The target, a predicted Bacillota antitoxin with a helix-turn-helix domain (possibly just one domain of the protein): MKQVTVSVNIPEEVIHLLGLKEKELERELKIRFSVTLYSEGRVSLGKAVEISGLPYAEFMELLADYGLGIDYGLEDLQEDLQAIKELDAQQR

The starting antibody Fv: VH: QVQLVQSGAEVKKPGSSVKVSCKASGYNFINSVAHWVRQAPGQGLEWIGWIFIPIGETEYNEKFKGKATITADESTNTAYMELSSLRSEDTAVYYCARTSFDAALAYWGQGTLVTVSS VL: DIQMTQSPSTLSASVGDRVTITCRSSQSLAHIFGVNRLEWYQQKPGKAPKLLIYKGSNLASGVPARFSGSGSGTEFTLTISSLQPDDFATYYCFQRLYTPKTFGQGTKVEVK

This is the structural model for those sequences.
Amino acid sequence: MKQVTVSVNIPEEVIHLLGLKEKELERELKIRFSVTLYSEGRVSLGKAVEISGLPYAEFMELLADYGLGIDYGLEDLQEDLQAIKELDAQQR
Amino acid sequence: QVQLVQSGAEVKKPGSSVKVSCKASGYNFINSVAHWVRQAPGQGLEWIGWIFIPIGETEYNEKFKGKATITADESTNTAYMELSSLRSEDTAVYYCARTSFDAALAYWGQGTLVTVSS
Amino acid sequence: DIQMTQSPSTLSASVGDRVTITCRSSQSLAHIFGVNRLEWYQQKPGKAPKLLIYKGSNLASGVPARFSGSGSGTEFTLTISSLQPDDFATYYCFQRLYTPKTFGQGTKVEVK
């Protein structure tokens, strides 16, 4: 498991504008980044969930709520879940 | 008509364990989450944890880690919760609740009374 | 842990009254796309809870139109526009954005 750590400077005013505390920013960034990458077809569902730090069930619910802005429906999400189940079976 | 049917009431001695089942019928809950909730006599509702049935992913209230173990059998559409090292404080009604994809707890079992007494 | 506080804890009312119950959370319950992860449940003695309102304001299937939910973020309100005999019960708000998922302490609506 290889990870890259980066440091970024975000103006304090932006955090205040968003109504966030500093400790919440990392979670916010990981979720937004993962949803964006998944919605753009850049990563699989499993990889997006990993990046987000959310459970699969919560990430999928979040995508369903967002789906008004992405080209994925319930059937697509179910197909992606089935693919993950098949990969887990192969690795186990 | 959707029904969640839980196993029957249990009377247990301190130190023992109990396994409560919750079977869904009348609707196929593919890709669903089962939650467990308890209610001690005269008290409010307390969330224990959930399982995402298709892949066995779980999340627990830290208060119940080591006490509760949540499992499921997707082929029988049944969720389970096992309570270990029972104490008198574990006396409560235990509910299962299931969500559809919209994640609201729309379907509830009838509850299972677990009584722990010497 | 997120604190979920309902007010009042007990409410005496008569049939026909407008009933308002408030639920406050210690943190916003809206997720990053603005959907509130807050539900309202009704529970009668010896019965399982029944879903009334989901995601803050959506009426669940089969629930009478006299029930409504409003609010966002940290404050939510359940309203019964004209209390009926069937509505004497205990009401709980429930948040599911943060772990552990938590219920409010409950509001008992009883006969005046």
């Amino acid at each position: 498991m290889k990870q890259v750590t980066v440091s970024v400077n975000i103006p304090e005013e932006v955090i205040h504008l968003l109504g966030l505390k500093e400790k919440e920013l990392e979670r916010e960034l990981k979720i937004r980044f993962s949803v964006t990458l998944y919605s753009e077809g850049r990563v699989s569902l499993g990889k997006a969930v990993e990046i987000s730090g959310l459970p699969y069930a919560e990430f999928m619910e979040l995508l369903a709520d967002y789906g008004l802005g992405i080209d994925y429906g319930l059937e697509d999400l179910q197909e992606d879940l089935q693919a993950i189940k098949e990969l887990d079976a192969q690795q186990r | 008509q959707v029904q969640l049917v839980q196993s029957g009431a249990e009377v247990k001695k301190p130190g023992s364990s109990v396994k409560v089942s919750c079977k869904a019928s009348g609707y196929n809950f593919i890709n669903s989450v089962a939650h467990w909730v308890r209610q001690a006599p005269g008290q409010g509702l307390e969330w224990i944890g959930w399982i995402f049935i298709p892949i066995g992913e779980t999340e627990y209230n830290e208060k119940f880690k080591g006490k509760a173990t949540i499992t499921a059998d997707e082929s029988t559409n049944t969720a389970y919760m096992e309570l270990s090292s029972l104490r008198s404080e574990d006396t409560a009604v235990y509910y299962c609740a299931r969500t559809s994809f919209d994640a609201a707890l729309a379907y509830w079992g009838q509850g299972t009374l677990v009584t722990v007494s010497s | 842990d997120i604190q979920m506080t309902q007010s009042p804890s007990t409410l005496s009312a008569s049939v026909g009254d407008r009933v308002t119950i408030t639920c406050r959370s210690s943190q916003s319950l809206a997720h990053i796309f603005g959907v509130n992860r807050l539900e309202w449940y009704q529970q009668k003695p010896g019965k399982a809870p029944k879903l009334l309102i989901y995601k803050g304001s959506n009426l669940a299937s089969g629930v009478p139109a006299r029930f409504s939910g409003s609010g966002s973020g940290t404050e939510f309100t359940l309203t019964i526009s004209s209390l009926q005999p069937d509505d004497f019960a205990t009401y709980y708000c429930f948040q599911r954005l943060y772990t552990p998922k938590t219920f409010g302490q409950g509001t008992k609506v009883e006969v005046k």

The site is mostly helical. It includes a hydrophobic patch around Tyr56, Met60 and Leu77, another around Ile31, Val35 and Tyr66, the acidic Glu58, Glu61 and Asp65, and a loop at Gly69 to Asp71. Antibody residues are marked HC (heavy chain) or LC (light chain) and numbered sequentially along each chain; unmarked residues are the target's. All structures and outcomes here are computed, and no affinity has been measured.

## Mutant 1

With lysine in place of HC Ile30 and serine in place of LC His31, computed binding rises sharply over the start. The histidine only grazes Leu62 and Asp65, whereas the small serine hydroxyl hydrogen-bonds to Asp65. HC position 30 has no stable contact either way, so serine is the likelier contributor. Both mutations are kept.

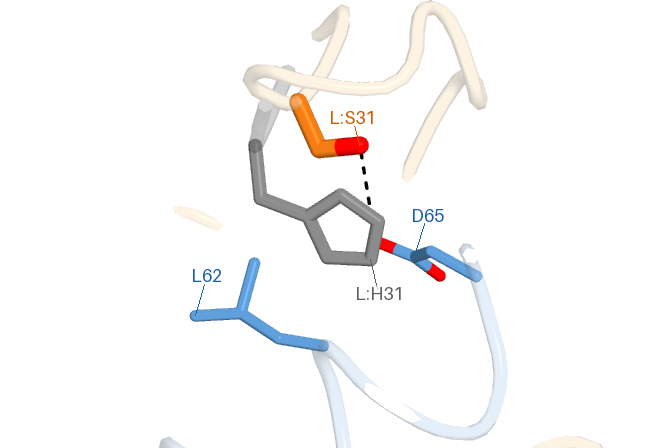
Serine in place of LC His31 near Leu62 and Asp65, with the old side chain gray, the new one orange and target residues blue. The close-ups each come from a single predicted structure, whose polar contacts are dashed; only those that persist from model to model count as bonds in the text.

## Mutant 2

Leucines in place of HC Phe52 and HC Glu57, with tyrosine in place of LC Arg37, are predicted to be very harmful. The complex cannot be modelled reliably. The original phenylalanine lies against Tyr56, Met60 and Leu77, the glutamate hydrogen-bonds to the Tyr56 backbone, and the arginine pairs with Glu61 and Asp65. Any of these could be the critical one.

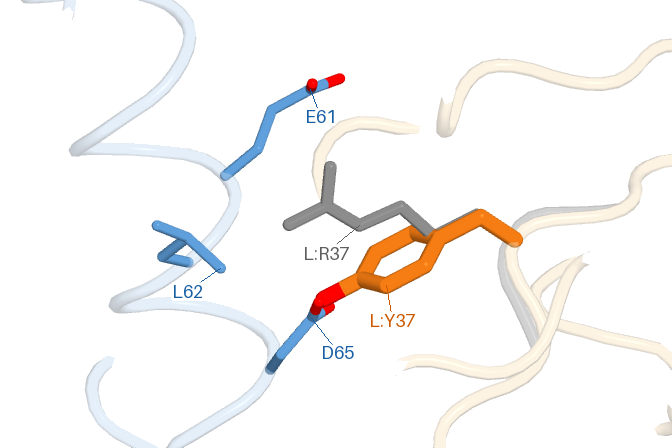
Tyrosine in place of LC Arg37, overlaid on the earlier pose, near Glu61 and Asp65.

## Mutant 3

Leucine in place of HC Val33, proline in place of HC Phe101 and asparagine in place of LC Gln27 give a better predicted binder. The longer leucine keeps Ala57 and also reaches Ile70. Proline gives up the ring's packing on Gly69 and Asp71 but preserves the main-chain hydrogen bond to Ile70, perhaps stiffening CDR-H3. LC position 27 stays clear of the target. All three carry forward.

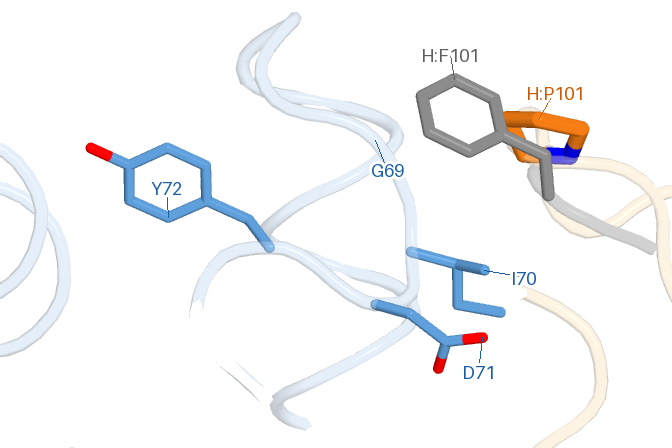
Proline in place of HC Phe101 beside Gly69, Ile70 and Asp71.

## Mutant 4

Computed binding falls steeply with tryptophan in place of HC Phe52 and threonine in place of HC Ile55. The indole touches Ala57 and Met60 but loses Tyr56, Leu74 and Leu77. Threonine, shorter and more polar, lets go of Tyr56 and Leu81 and merely brushes Leu77. CDR-H2 apparently fits the hydrophobic patch less well.

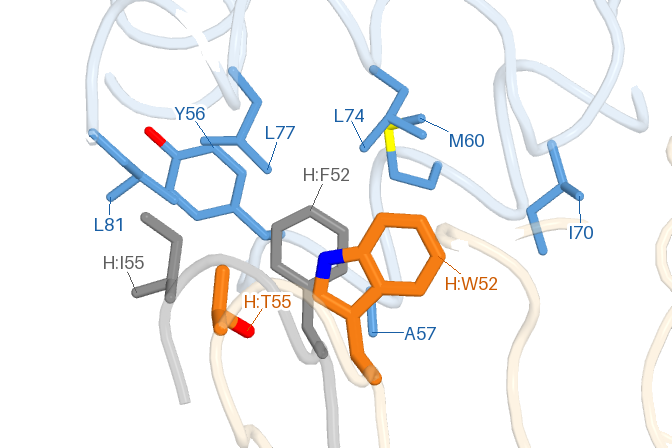
Tryptophan in place of HC Phe52 and threonine in place of HC Ile55, near Tyr56, Met60 and Leu77.

## Mutant 5

Leucine in place of HC Ile55 and glutamate in place of HC Asp102 make a much poorer predicted binder. Leucine retains Tyr56 and Leu81 and adds Lys85, while glutamate loses only a faint touch on Ala64. The antibody shifts, however, parting HC Leu33 from Ile70 and HC Phe52 from Leu77, which may matter more than the local changes.

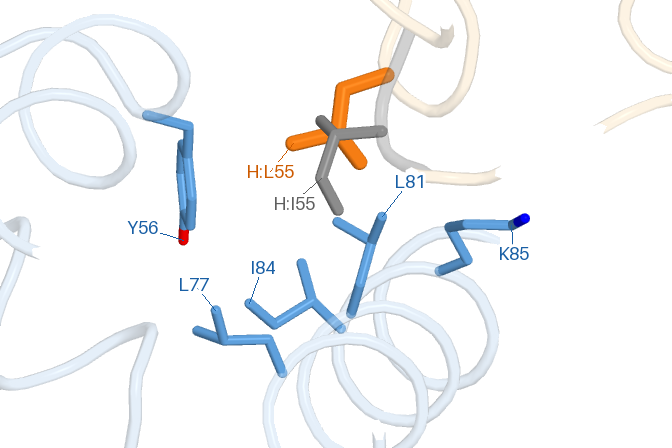
Leucine in place of HC Ile55 near Tyr56, Leu81 and Lys85.

## Mutant 6

Isoleucine in place of HC Phe29, serine in place of HC Ala103 and leucine in place of LC Val35 are together predicted to be very harmful. Their own contacts don't explain it: HC position 29 remains off the target, and the others still meet Glu61 and Asp65, respectively. The pose moves, costing HC Leu33 its contact with Ile70 and HC Phe52 its contact with Tyr56.

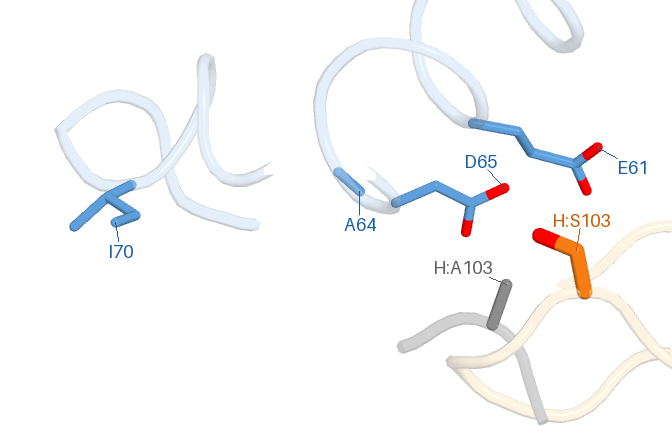
Serine in place of HC Ala103 near Glu61.

## Mutant 7

With tryptophan in place of HC Phe29, tyrosine in place of HC Phe52 and aspartate in place of HC Thr99, computed binding drops a long way. Tyrosine meets Tyr56 and Ala57 but loses Met60, Leu74 and Leu77; its hydroxyl may suit that greasy surface poorly. Neither other new residue holds the target, though HC Phe29 typically supports CDR-H1 from within.

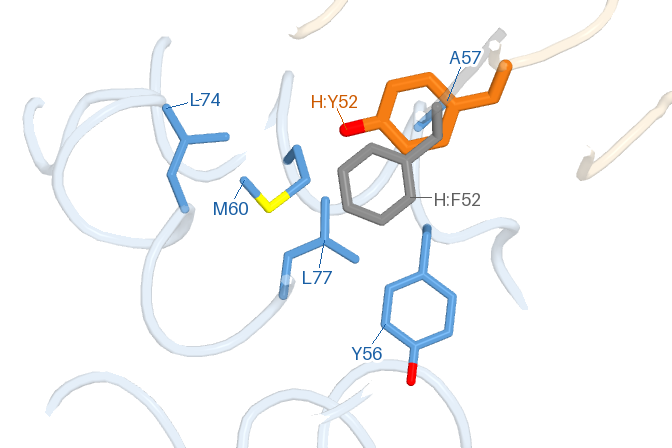
Tyrosine in place of HC Phe52 near Tyr56, Met60 and Leu74.

## Mutant 8

Glutamate in place of HC Leu33 and aspartate in place of LC Ser31 yield a far poorer predicted binder. No dependable pose emerges. The chemistry suggests why: one carboxylate replaces a hydrophobe lying against Ala57 and Ile70, and the other replaces a hydrogen-bond donor to Asp65, which would repel it.

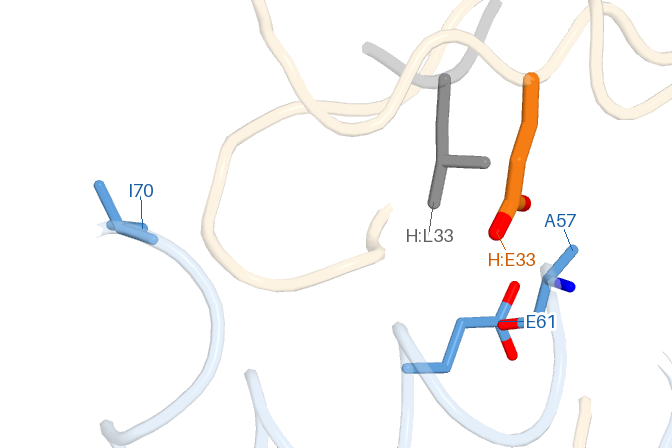
Glutamate in place of HC Leu33 near Ala57, Glu61 and Ile70.

## Mutant 9

Computed binding goes down with isoleucine in place of HC Lys30, aspartate in place of HC Ser32 and leucine in place of HC Pro54. Serine hydrogen-bonds to Asp71 through both backbone and side chain; aspartate, sharing that residue's charge, makes no lasting contact. The pose shifts, and leucine meets Leu81 where proline met Leu74. HC position 30 is marginal before and after.

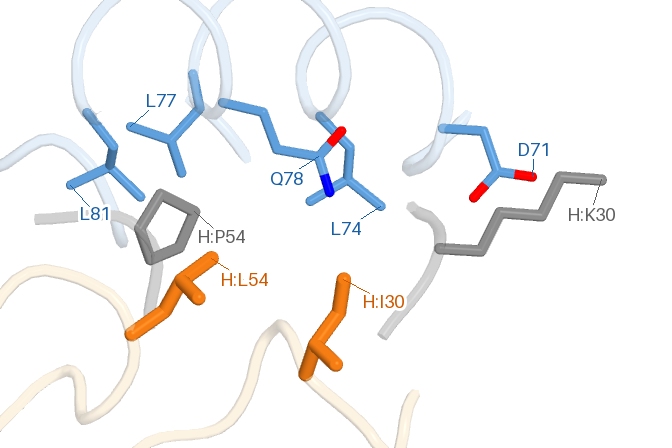
Leucine in place of HC Pro54 and isoleucine in place of HC Lys30, near Leu74, Gln78 and Leu81.

## Mutant 10

Glycine in place of HC Ala103, with threonine in place of LC Ala30, is predicted to be helpful. Glycine trades packing on Glu61 for glancing contact with Ala64 and Ile70, and LC position 30 stays off the target. HC Glu59 gains Pro55, but hydrogen bonds to the Ala57 and Ala64 backbones disappear, so the contacts offer no clear explanation. This becomes the best design so far.

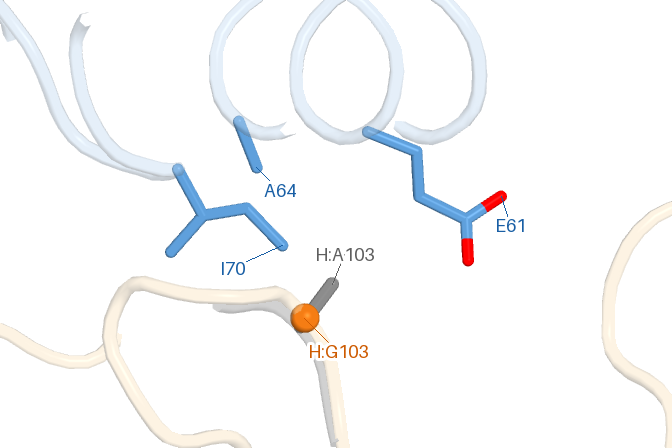
Glycine in place of HC Ala103 near Glu61, Ala64 and Ile70.

## Mutant 11

Tyrosine in place of HC Glu57, asparagine in place of LC Ile32 and arginine in place of LC Phe33 send computed binding far down. The binding mode becomes uncertain. In the best design so far, these LC residues cover the patch around Ile31, Val35 and Tyr66, where polar replacements probably fit badly. The glutamate's hydrogen bond to Tyr56 may also be missed.

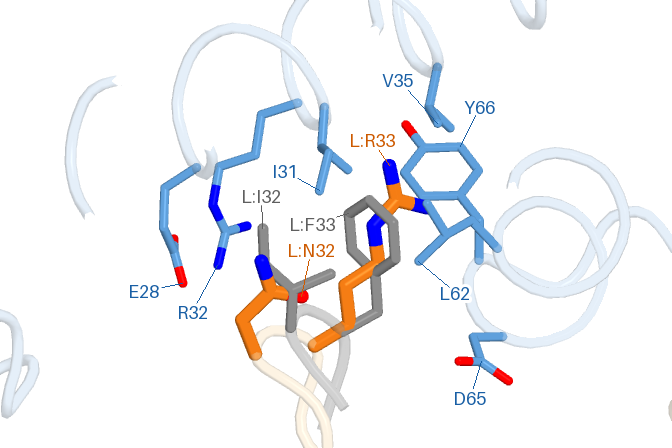
Arginine in place of LC Phe33 and asparagine in place of LC Ile32, overlaid on the earlier pose, near Ile31, Val35 and Tyr66.

## Mutant 12

Glutamine in place of HC Lys30, with arginines in place of HC Asn31 and HC Gly103, makes a much poorer predicted binder. HC Arg31 gains a salt bridge to Asp71, and HC Arg103 rests against Glu61 and Ile70. But the lysine's salt bridge to Glu75 goes, along with HC Ser32's bonds to Asp71 and HC Leu33's packing on Ile70. Even beside acidic residues, bulky cations may displace more than they add.

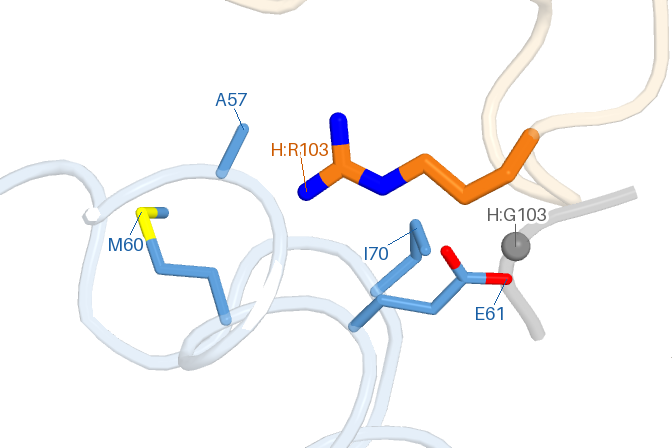
Arginine in place of HC Gly103 near Glu61 and Ile70.

## Mutant 13

Isoleucine in place of HC Thr99, tyrosine in place of HC Asp102 and arginine in place of LC Lys101 are predicted to be harmful. Isoleucine sits more firmly on Ile70, tyrosine still just skims Ala64, and arginine keeps the salt bridge to Glu61. The cost may lie elsewhere, as HC Ser32 releases Asp71 and HC Trp50 leaves Glu58.

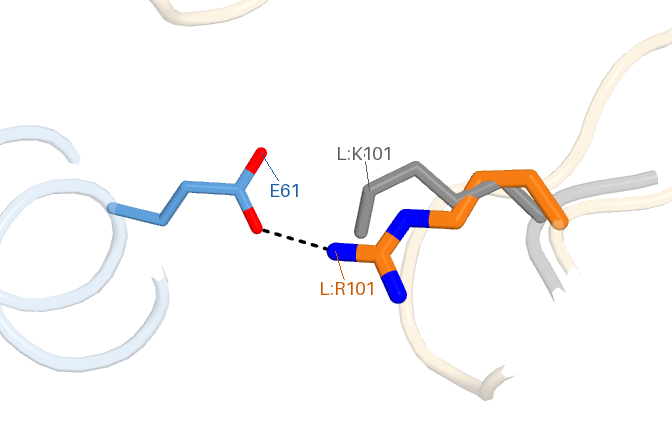
Arginine in place of LC Lys101 beside Glu61.

## Mutant 14

With aspartate in place of HC Ser32 and isoleucine in place of HC Thr99, computed binding declines. Aspartate again forfeits the hydrogen bonds to Asp71, consistent with charge repulsion, while isoleucine here only brushes Ile70, as threonine does. HC Leu33 also loses Ile70. Each mutation appeared in an earlier poorer predicted binder, so both remain suspect.

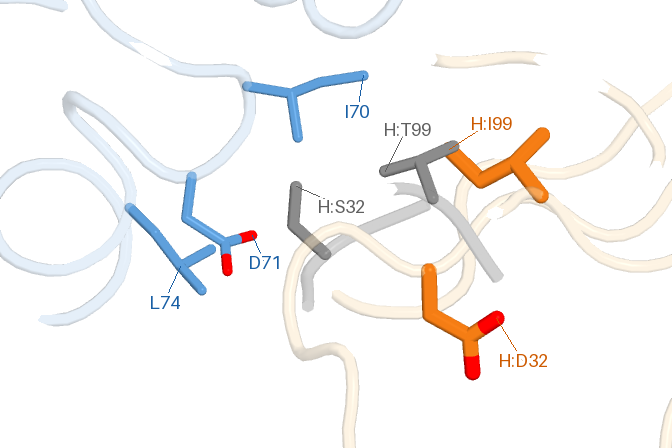
Aspartate in place of HC Ser32 and isoleucine in place of HC Thr99, near Ile70 and Asp71.

## Mutant 15

Isoleucines in place of HC Lys30 and LC Val35, with leucine in place of LC Ile32, are predicted to be very harmful. Leucine preserves the packing on Glu28, Ile31 and Arg32, but the backbone hydrogen bond to Arg32 vanishes. LC Ile35 still meets Asp65. The Glu75 salt bridge and HC Ser32's bonds to Asp71 also go, so lost polar contacts are a plausible cause.

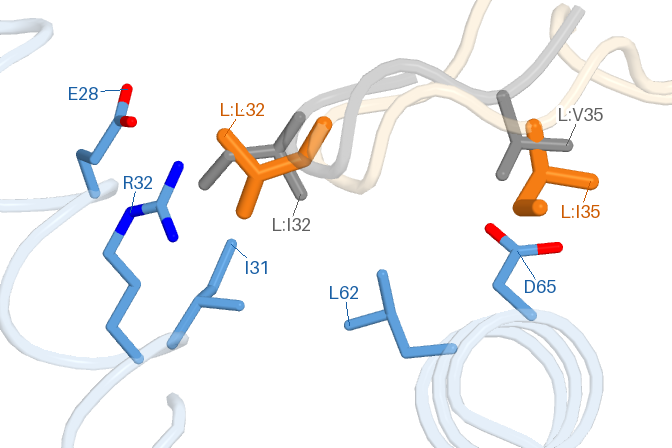
Leucine in place of LC Ile32 and isoleucine in place of LC Val35, near Arg32 and Asp65.

## Mutant 16

Threonine in place of LC Ser31 and leucine in place of LC Phe33 give a poorer predicted binder. Threonine has a hydroxyl yet fails to hydrogen-bond to Asp65, possibly hindered by its methyl group. Leucine keeps Asp65 and Tyr66 but falls short of Ile31, Val35 and Leu62, which the larger ring reaches.

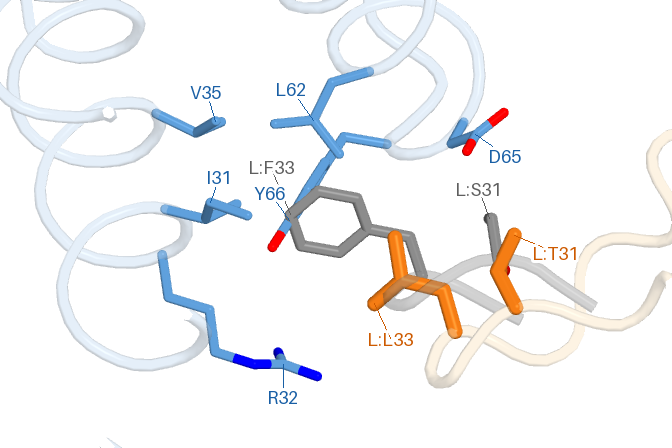
Leucine in place of LC Phe33 and threonine in place of LC Ser31, near Val35, Asp65 and Tyr66.

## What the target wants

The best design overall, far ahead of the start in predicted binding and with a confidently modelled interface, is mutant 10: VH: QVQLVQSGAEVKKPGSSVKVSCKASGYNFKNSLAHWVRQAPGQGLEWIGWIFIPIGETEYNEKFKGKATITADESTNTAYMELSSLRSEDTAVYYCARTSPDGALAYWGQGTLVTVSS VL: DIQMTQSPSTLSASVGDRVTITCRSSNSLTSIFGVNRLEWYQQKPGKAPKLLIYKGSNLASGVPARFSGSGSGTEFTLTISSLQPDDFATYYCFQRLYTPKTFGQGTKVEVK

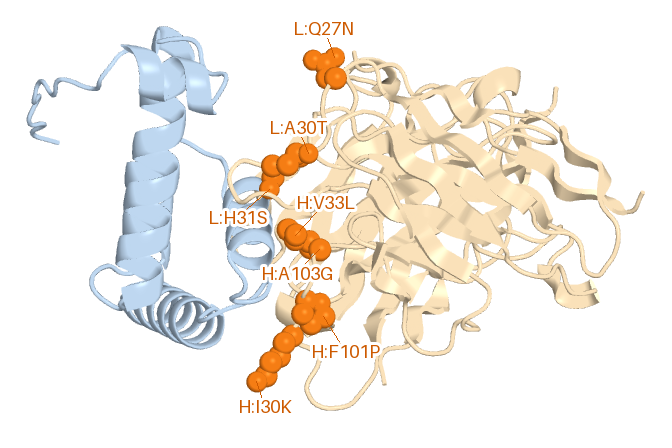
The final complex, with the target pale blue, the antibody pale orange and side chains that differ from the start as orange spheres.

No mutation was tested alone, so individual preferences are inferences. The predictions favor closely fitted hydrophobes on both patches: HC Phe52, HC Pro54 and HC Ile55 across Tyr56, Met60, Leu74, Leu77 and Leu81, and LC Ile32 and LC Phe33 around Ile31, Val35 and Tyr66. Between them, HC Trp50 covers Ala57, Glu58 and Glu61, and HC Leu33 spans Ala57 and Ile70.

For the acidic residues, they favor small donors, LC Ser31 at Asp65 and HC Ser32 at Asp71, alongside well-placed cations: LC Arg37, LC Arg96 and LC Lys101 at Glu61, and HC Lys30 at Glu75. HC Glu57 and HC Pro101 hold the target's backbone, and glycine is the preferred residue at HC position 103.

The predictions argue against carboxylates facing Asp65 or Asp71, polar groups on the hydrophobic patches, and extra bulk at HC positions 52 and 103. Even conservative swaps deserve caution when they shift the pose or loosen CDR-H1's hold on Ile70 and Asp71.